Binding an exposed strand of holo-[acyl-carrier-protein] synthase with a nanobody

A site that mixes exposed backbone, aliphatic side chains and charges of both signs poses a problem of desolvation: a binder must cover the nonpolar groups while compensating the polar ones for the water they lose. The target here, holo-[acyl-carrier-protein] synthase from the PVC group of bacteria, presents such a site. All structures and outcomes described are computed predictions, plausible but untested by experiment.

Target sequence: MIYGIGTDIIEVARIRSMLERHGERARNRLLTEAEQAESEKFSDPAPHIAGRFAAKEAVLKALGTGLIGAMTWHDIEIQTDPHGRPTVTLSGEVAAEAEKRNIARIHLSISHTAEYATAQAVAEISAKTPPHKASGDEPGGTGNSINK

Starting nanobody: QVQLVESGGGVVQTGDSLMLSCTVSGHTFEDYLVGWFRQTPRKQREFVAAIDNIGALLIYGNSVKGRFTVSRDNAKNMVYLRMNSLKPEDTAVYFCAVGPANEGLLMKPGKYKYWGQGTQVTVSS

In silico complex, binder last:
């Protein structure tokens, strides 16, 4: 079941201007150490950073919250798995809000051009848990479990 | 039935790294999110990290954020906890557990259905 959807779009030029004016201070505020390390692999990191920031904004919108209270941009980390899919890592107050909402999954898509970066996030909650039922071969908890 | 076996625990020094593994046997590992918890004597189990069934959503507890990394390999039915920059406060029995992927983010131990027996991690100064 969909809890919320978030979309964000950002001008790459705005991010480039911010990086030129504020440099490392801007990167440190917006990005985790891991995200900064990944951005440094690009000769022009502005489109990549714009994508990450759009993704964090989209995630917050999908959760139905802003960056409030003790939340920081470091509470949301965006990385890429070996198959090229974006992953979302939550911590701190953002993780606490996601737990309150029973968020089961966050789907994320990121795209950019030279001029714009955009991201979409879909937050899912469970409608119900399917019943689990052993059929005629039910183990019945008889002694073959090793989880003690 | 789902059975979980942790490995990789041991005694290390402050600042060291260690990788715990959790082998999950039985039916449909890809239907489960996986959580890591830890426990010291006389305390309730503390949430450490969780990863959803497809590896798209990850959660870390505040005390381990930036130092620990959870990952999973669905082809091998394995989950890993890489622990960097270990501190004496990280000394605990570490448990992996699985819960239904569709029940939401499971930072509370009571929502997990199957548990491993735990592996001891001891960090000395």

Numbering runs sequentially along each chain and follows no antibody scheme. In the starting design, which is the first lead, binder residues Ala56, Leu58 and Tyr60 pair their backbone with the target strand at Val88 and Leu90. Binder Leu57 rests against target Val88, Leu90, Arg105 and Ile106, and framework Lys65 forms a salt bridge with target Asp75. The binder's CDR3 loop lies across target Ala98, Glu99 and Ile103.

In trial 1, predicted affinity is roughly maintained following Lys113 to Gln in CDR3. Neither side chain holds a steady contact with the target. A backbone hydrogen bond from binder Met107 to target Glu99 disappears at no evident cost, and the starting design remains the current lead.

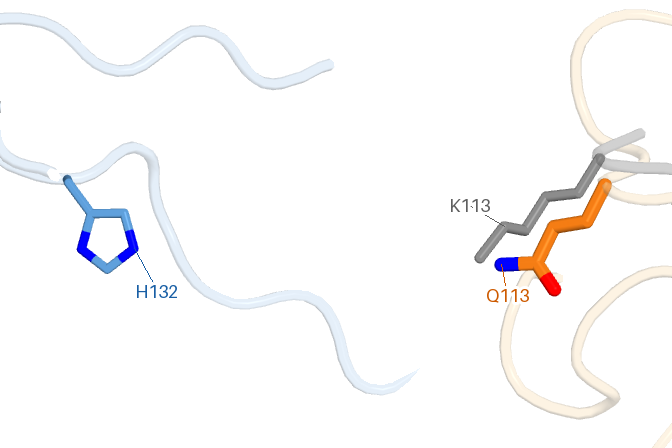
Lys113 to Gln, with the old side chain in gray, the new one in orange and target His132 in blue. These views use one predicted model apiece and draw its polar contacts as dashes; some don't hold up in repeat predictions, and the text doesn't count them.

Trial 2, Met107 to Phe in CDR3, is computed to weaken binding. The methionine lies against target Glu99 and hydrogen bonds to it through its backbone, whereas the variant cannot be placed reliably on the target. A rigid ring may fit this helix surface less well than a flexible chain.

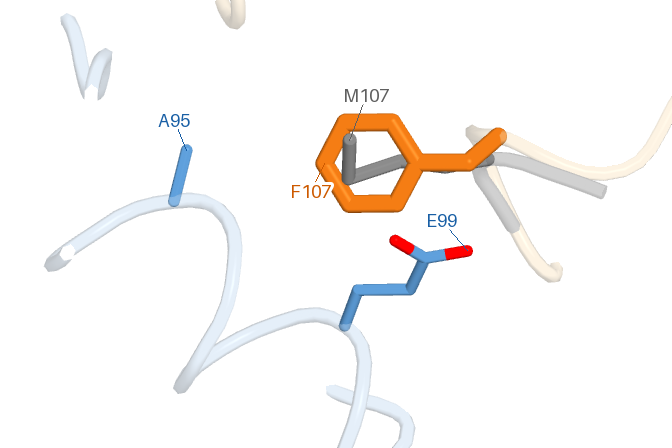
Met107 to Phe, beside target Ala95 and Glu99.

The variant of trial 3, Glu103 to Lys in CDR3, shows a predicted loss of affinity. The glutamate only grazes target Ser126, and with lysine the binding geometry becomes uncertain. Charge reversal near the target's basic residues could be responsible, though so faint a contact does not establish it.

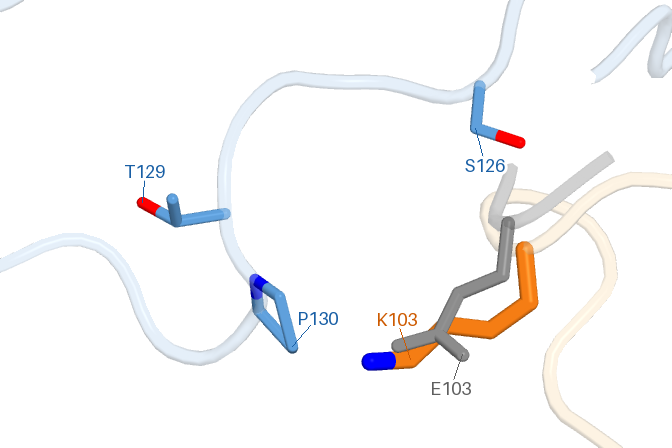
Glu103 to Lys, with target Ser126, Thr129 and Pro130.

In trial 4, predicted affinity decreases following Asp52 to Tyr in CDR2. The aspartate sits at the margin of target Ala104 and Arg105, and the variant yields no dependable complex. Removing a negative charge beside an arginine is a plausible cost.

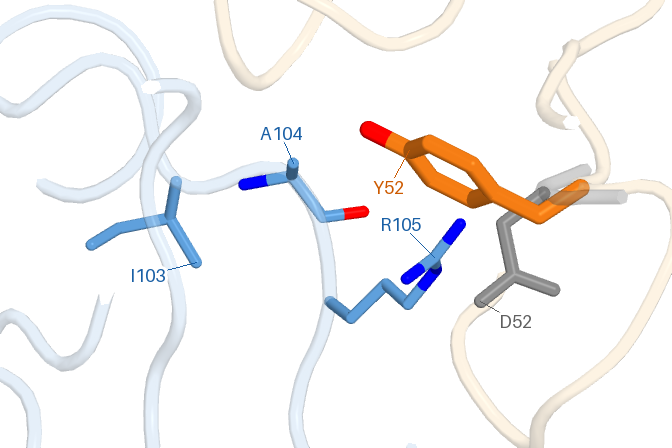
Asp52 to Tyr, overlaid on the earlier design's pose, with target Ile103, Ala104 and Arg105.

Trial 5, Glu103 to His, gives weaker computed binding. The glutamate's light contact with target Ser126 gives way to an ill-defined arrangement. Since histidine is mostly neutral, losing the carboxylate may be harmful even without a reversal of charge.

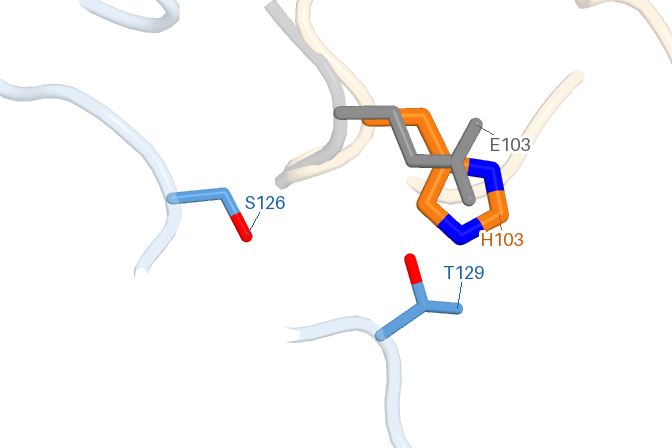
Glu103 to His, overlaid on the earlier design's pose, with target Ser126 and Thr129.

The variant of trial 6, Lys111 to Phe in CDR3, loses predicted affinity. The lysine merely brushes target Asn102, and the variant has no trustworthy placement, so the contacts leave the loss unexplained. The starting design is still the current lead.

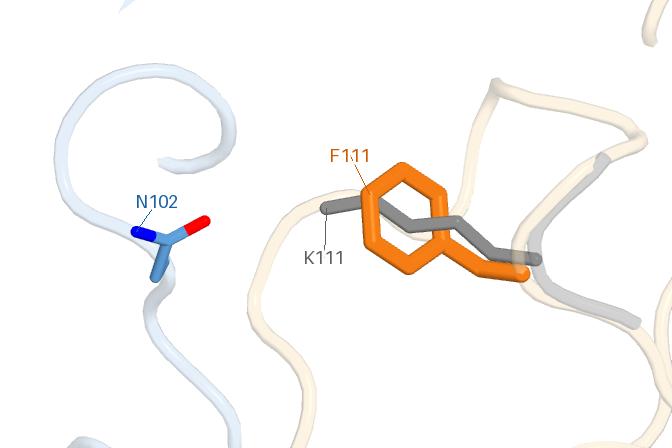
Lys111 to Phe, overlaid on the earlier design's pose, with target Asn102.

In trial 7, predicted affinity increases following Leu106 to Phe in CDR3. Neither residue touches the target consistently, so any benefit is presumably indirect, perhaps through the shape of the loop. Phe106 is carried into the current lead.

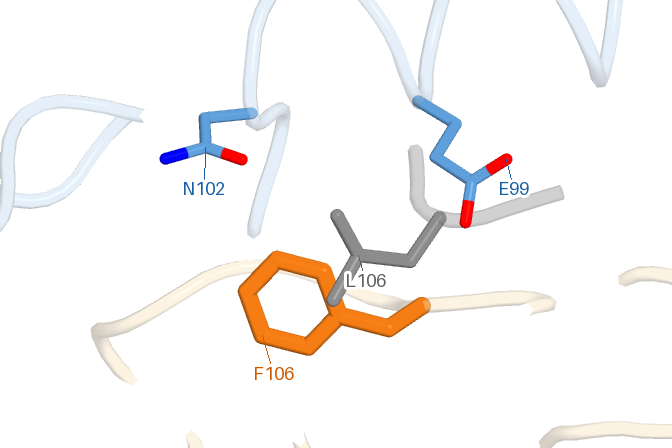
Leu106 to Phe, with target Glu99 and Asn102.

Trial 8, Asp52 to Thr, is computed to bind far more weakly than the current lead. The marginal contacts with target Ala104 and Arg105 are again replaced by an uncertain complex. That a small neutral residue and a large one both lose ground suggests that the carboxylate matters more than size.

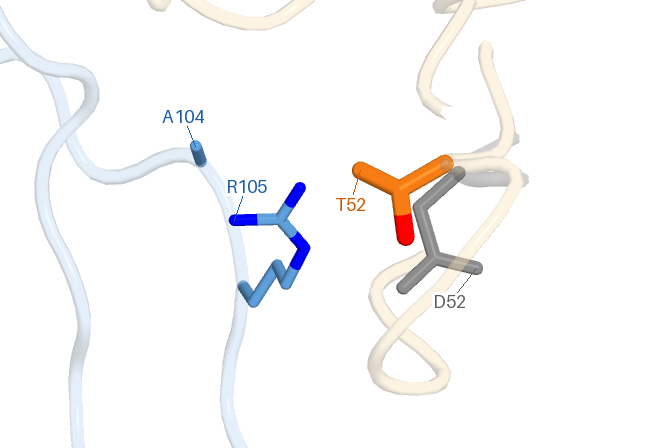
Asp52 to Thr, beside target Ala104 and Arg105.

Trial 9 repeats Met107 to Phe, now next to Phe106, and shows a large predicted loss of affinity. Here the methionine covers target Ala95 as well as Glu99 and retains its backbone hydrogen bond, while the variant finds no convincing position. The ring thus appears ill suited to this helix in both backgrounds.

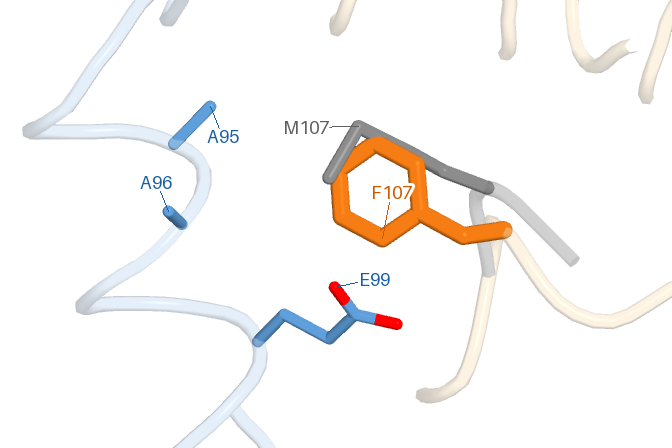
Met107 to Phe, with target Ala95, Ala96 and Glu99.

In trial 10, predicted affinity increases greatly following Leu33 to Asp in CDR1. Neither residue makes a steady target contact, but the surrounding interface changes. Target Arg105 gains a salt bridge with binder Asp52, packing from binder Ile54 and a hydrogen bond from binder Asn102, while binder Ile59 leaves target Leu90. The added negative charge probably helps the loops gather around the arginine. Asp33 joins the current lead.

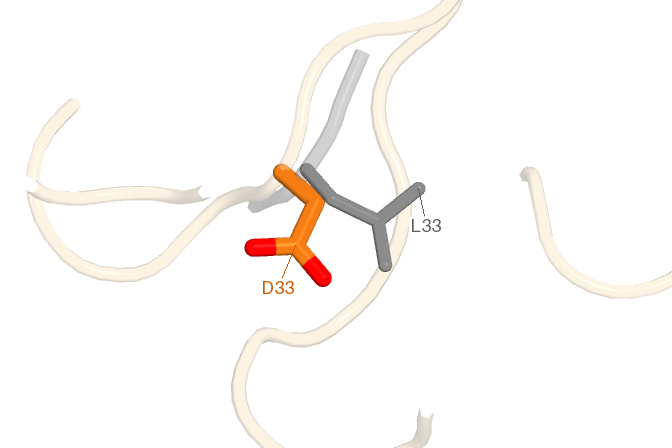
Leu33 to Asp, with no target residue close enough to be drawn.

Trial 11, Glu103 to Asp, weakens computed binding. In the current lead the glutamate forms a salt bridge with target Lys128, whereas aspartate only skims target Ala104, Ser126 and Thr129. The charge is unchanged but the chain is one methylene shorter, which suggests that reach also matters.

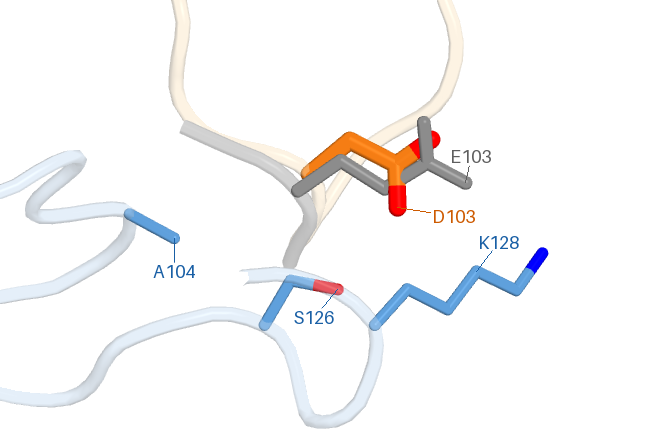
Glu103 to Asp, with target Ala104, Ser126 and Lys128.

The variant of trial 12, Leu57 to Phe in CDR2, shows a predicted loss of affinity. The ring keeps the leucine's contacts with target Val88, Leu90 and Ile106 and adds Arg105. Binder Asp33 gains a salt bridge to that arginine, and binder Ile59 meets target Leu90 and Ala95. However, binder Ile54 leaves the arginine, and binder Phe106 and Met107 lose their backbone hydrogen bonds to target Glu99. The larger residue seems to shift the interface at the expense of CDR3.

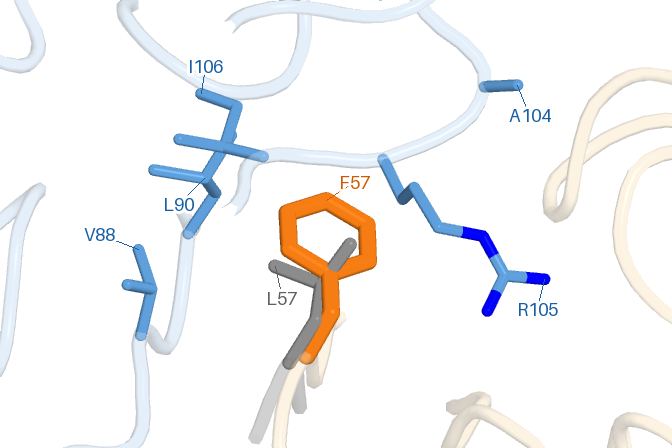
Leu57 to Phe, among target Val88, Leu90, Arg105 and Ile106.

In trial 13, predicted affinity increases following Leu105 to Gly in CDR3. The leucine lies against target Asn102, to which glycine instead makes a backbone hydrogen bond. A hydrophobic side chain is a poor partner for an amide, and its removal may relieve that mismatch. Gly105 enters the current lead.

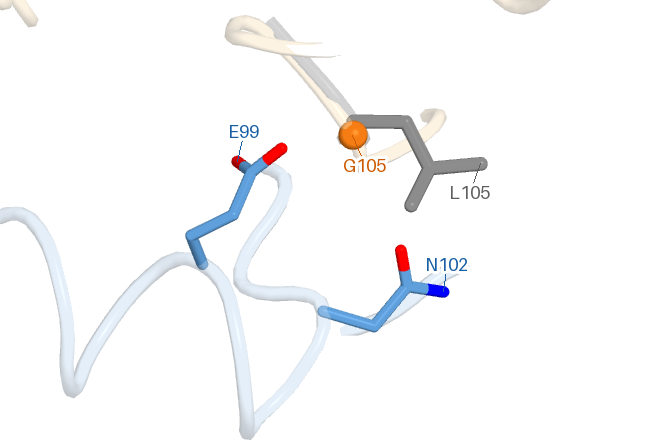
Leu105 to Gly, beside target Glu99 and Asn102.

Trial 14, Gly104 to Asp in CDR3, gives far weaker computed binding. The glycine lightly touches target Asn102, Ile103 and Ala104, and the variant has no well-defined bound arrangement. There may be no room for a charged side chain, or the loop may need backbone angles that favor glycine.

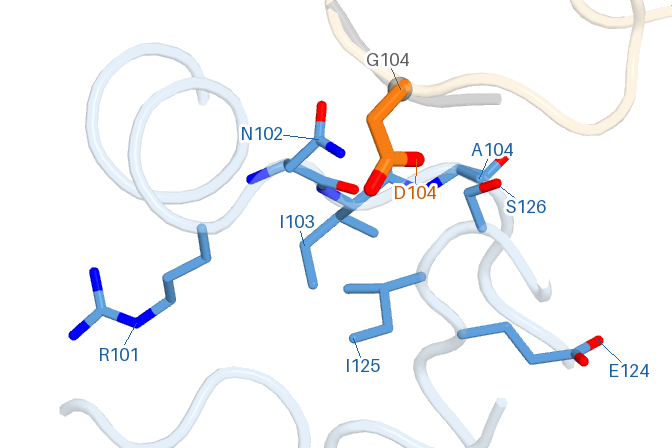
Gly104 to Asp, overlaid on the earlier design's pose, with target Arg101 through Ala104 and Glu124 through Ser126.

The variant of trial 15, Ala56 to Thr in CDR2, is about level with the current lead in predicted affinity and is not retained. Both residues make the same backbone hydrogen bond with target Val88, an interaction that does not involve the side chain.

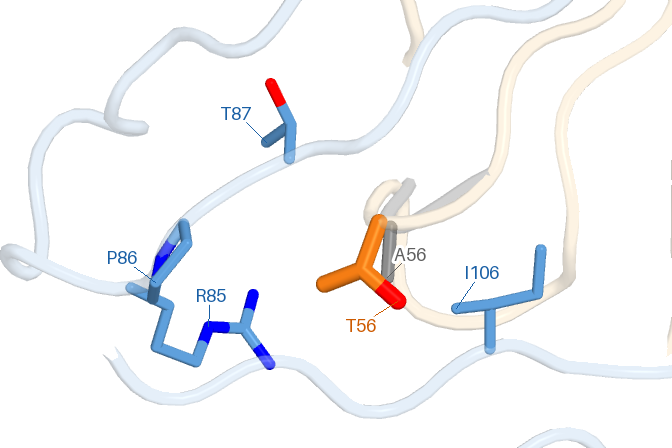
Ala56 to Thr, with target Arg85, Pro86, Thr87 and Ile106.

In trial 16, predicted affinity is roughly maintained following Gly105 to Lys. The backbone hydrogen bond to target Asn102 is exchanged for packing against it. Neither that bond nor small size therefore seems essential, and what glycine and lysine share may simply be that they are less hydrophobic than leucine. The current lead keeps glycine.

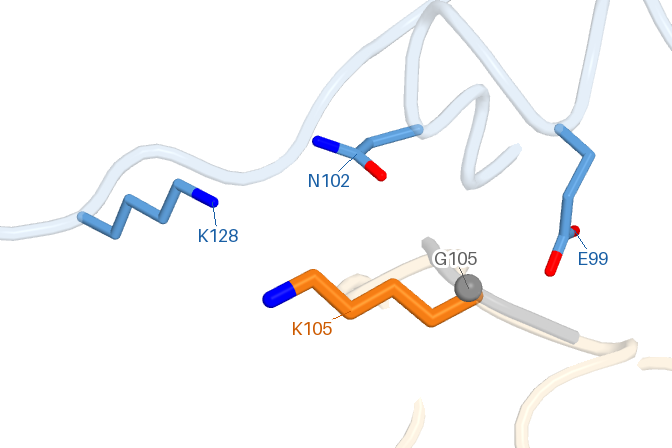
Gly105 to Lys, with target Glu99, Asn102 and Lys128.

Trial 17, Phe106 to Tyr, leaves computed binding essentially unaltered. By this stage the phenylalanine rests on target Ala104 and hydrogen bonds through its backbone to target Glu99. Tyrosine preserves both contacts and adds a hydrogen bond to the Ala104 backbone, which may only repay the desolvation of its hydroxyl. Phenylalanine stays.

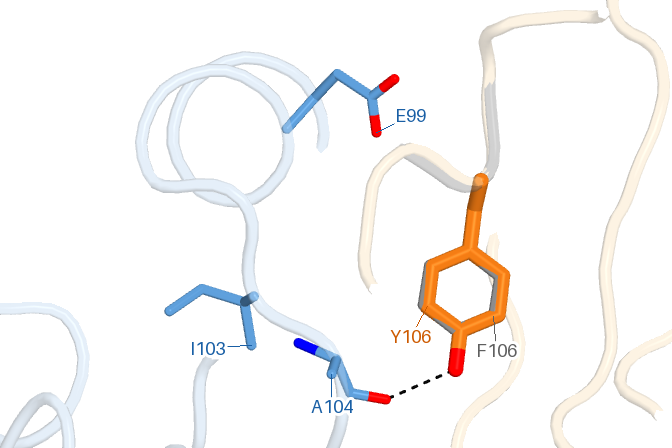
Phe106 to Tyr, beside target Glu99, Ile103 and Ala104.

The variant of trial 18, Glu103 to Tyr, shows a large predicted loss of affinity. The glutamate lies loosely by target Ala104, Ser126 and Lys128, whereas tyrosine presses against target Ser126, Pro130 and Pro131. Packing on this probably flexible tail apparently cannot substitute for the negative charge.

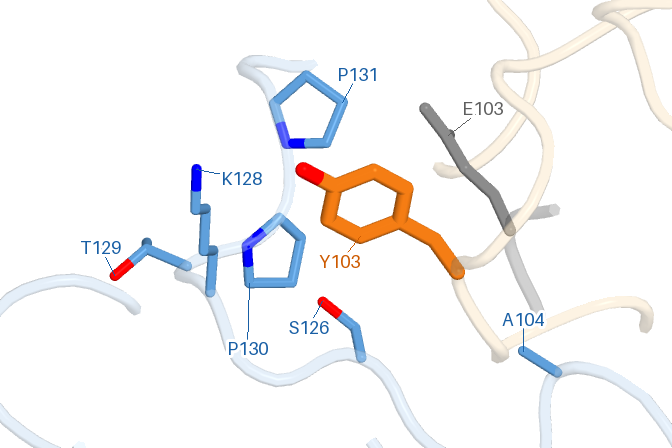
Glu103 to Tyr, with target Ala104, Ser126 and Lys128 through Pro131.

The best design overall combines Leu33 to Asp, Leu105 to Gly and Leu106 to Phe. Its interface is modelled with confidence, and it is predicted to bind far better than the starting nanobody.

Final nanobody: QVQLVESGGGVVQTGDSLMLSCTVSGHTFEDYDVGWFRQTPRKQREFVAAIDNIGALLIYGNSVKGRFTVSRDNAKNMVYLRMNSLKPEDTAVYFCAVGPANEGGFMKPGKYKYWGQGTQVTVSS

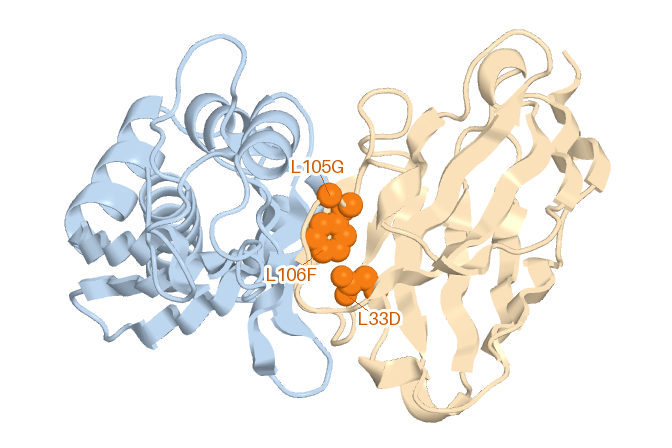
The final complex, with the target in pale blue, the binder in pale orange and the side chains that differ from the start as orange spheres.

The predictions favor a binder that pairs the backbone of positions 56, 58 and 60 with target Val88 and Leu90, with binder Lys65 reaching target Asp75. Position 56 accepts alanine or threonine, while the hydrophobic patch under position 57 prefers leucine to phenylalanine. Target Arg105 is best met by aspartates at binder positions 33 and 52, although its direct partners in the final model are binder Asn53, Ile54 and Asn102.

In CDR3 the predictions favor glutamate at 103, glycine at 104, glycine or lysine at 105, phenylalanine or tyrosine at 106 and methionine at 107. The backbone of the latter two positions and the side chain of binder Lys108 together hold target Glu99. The changes to avoid are neutralizing Asp52, shortening Glu103 or removing its charge, placing aspartate at 104, and introducing phenylalanine at 57, 107 or 111.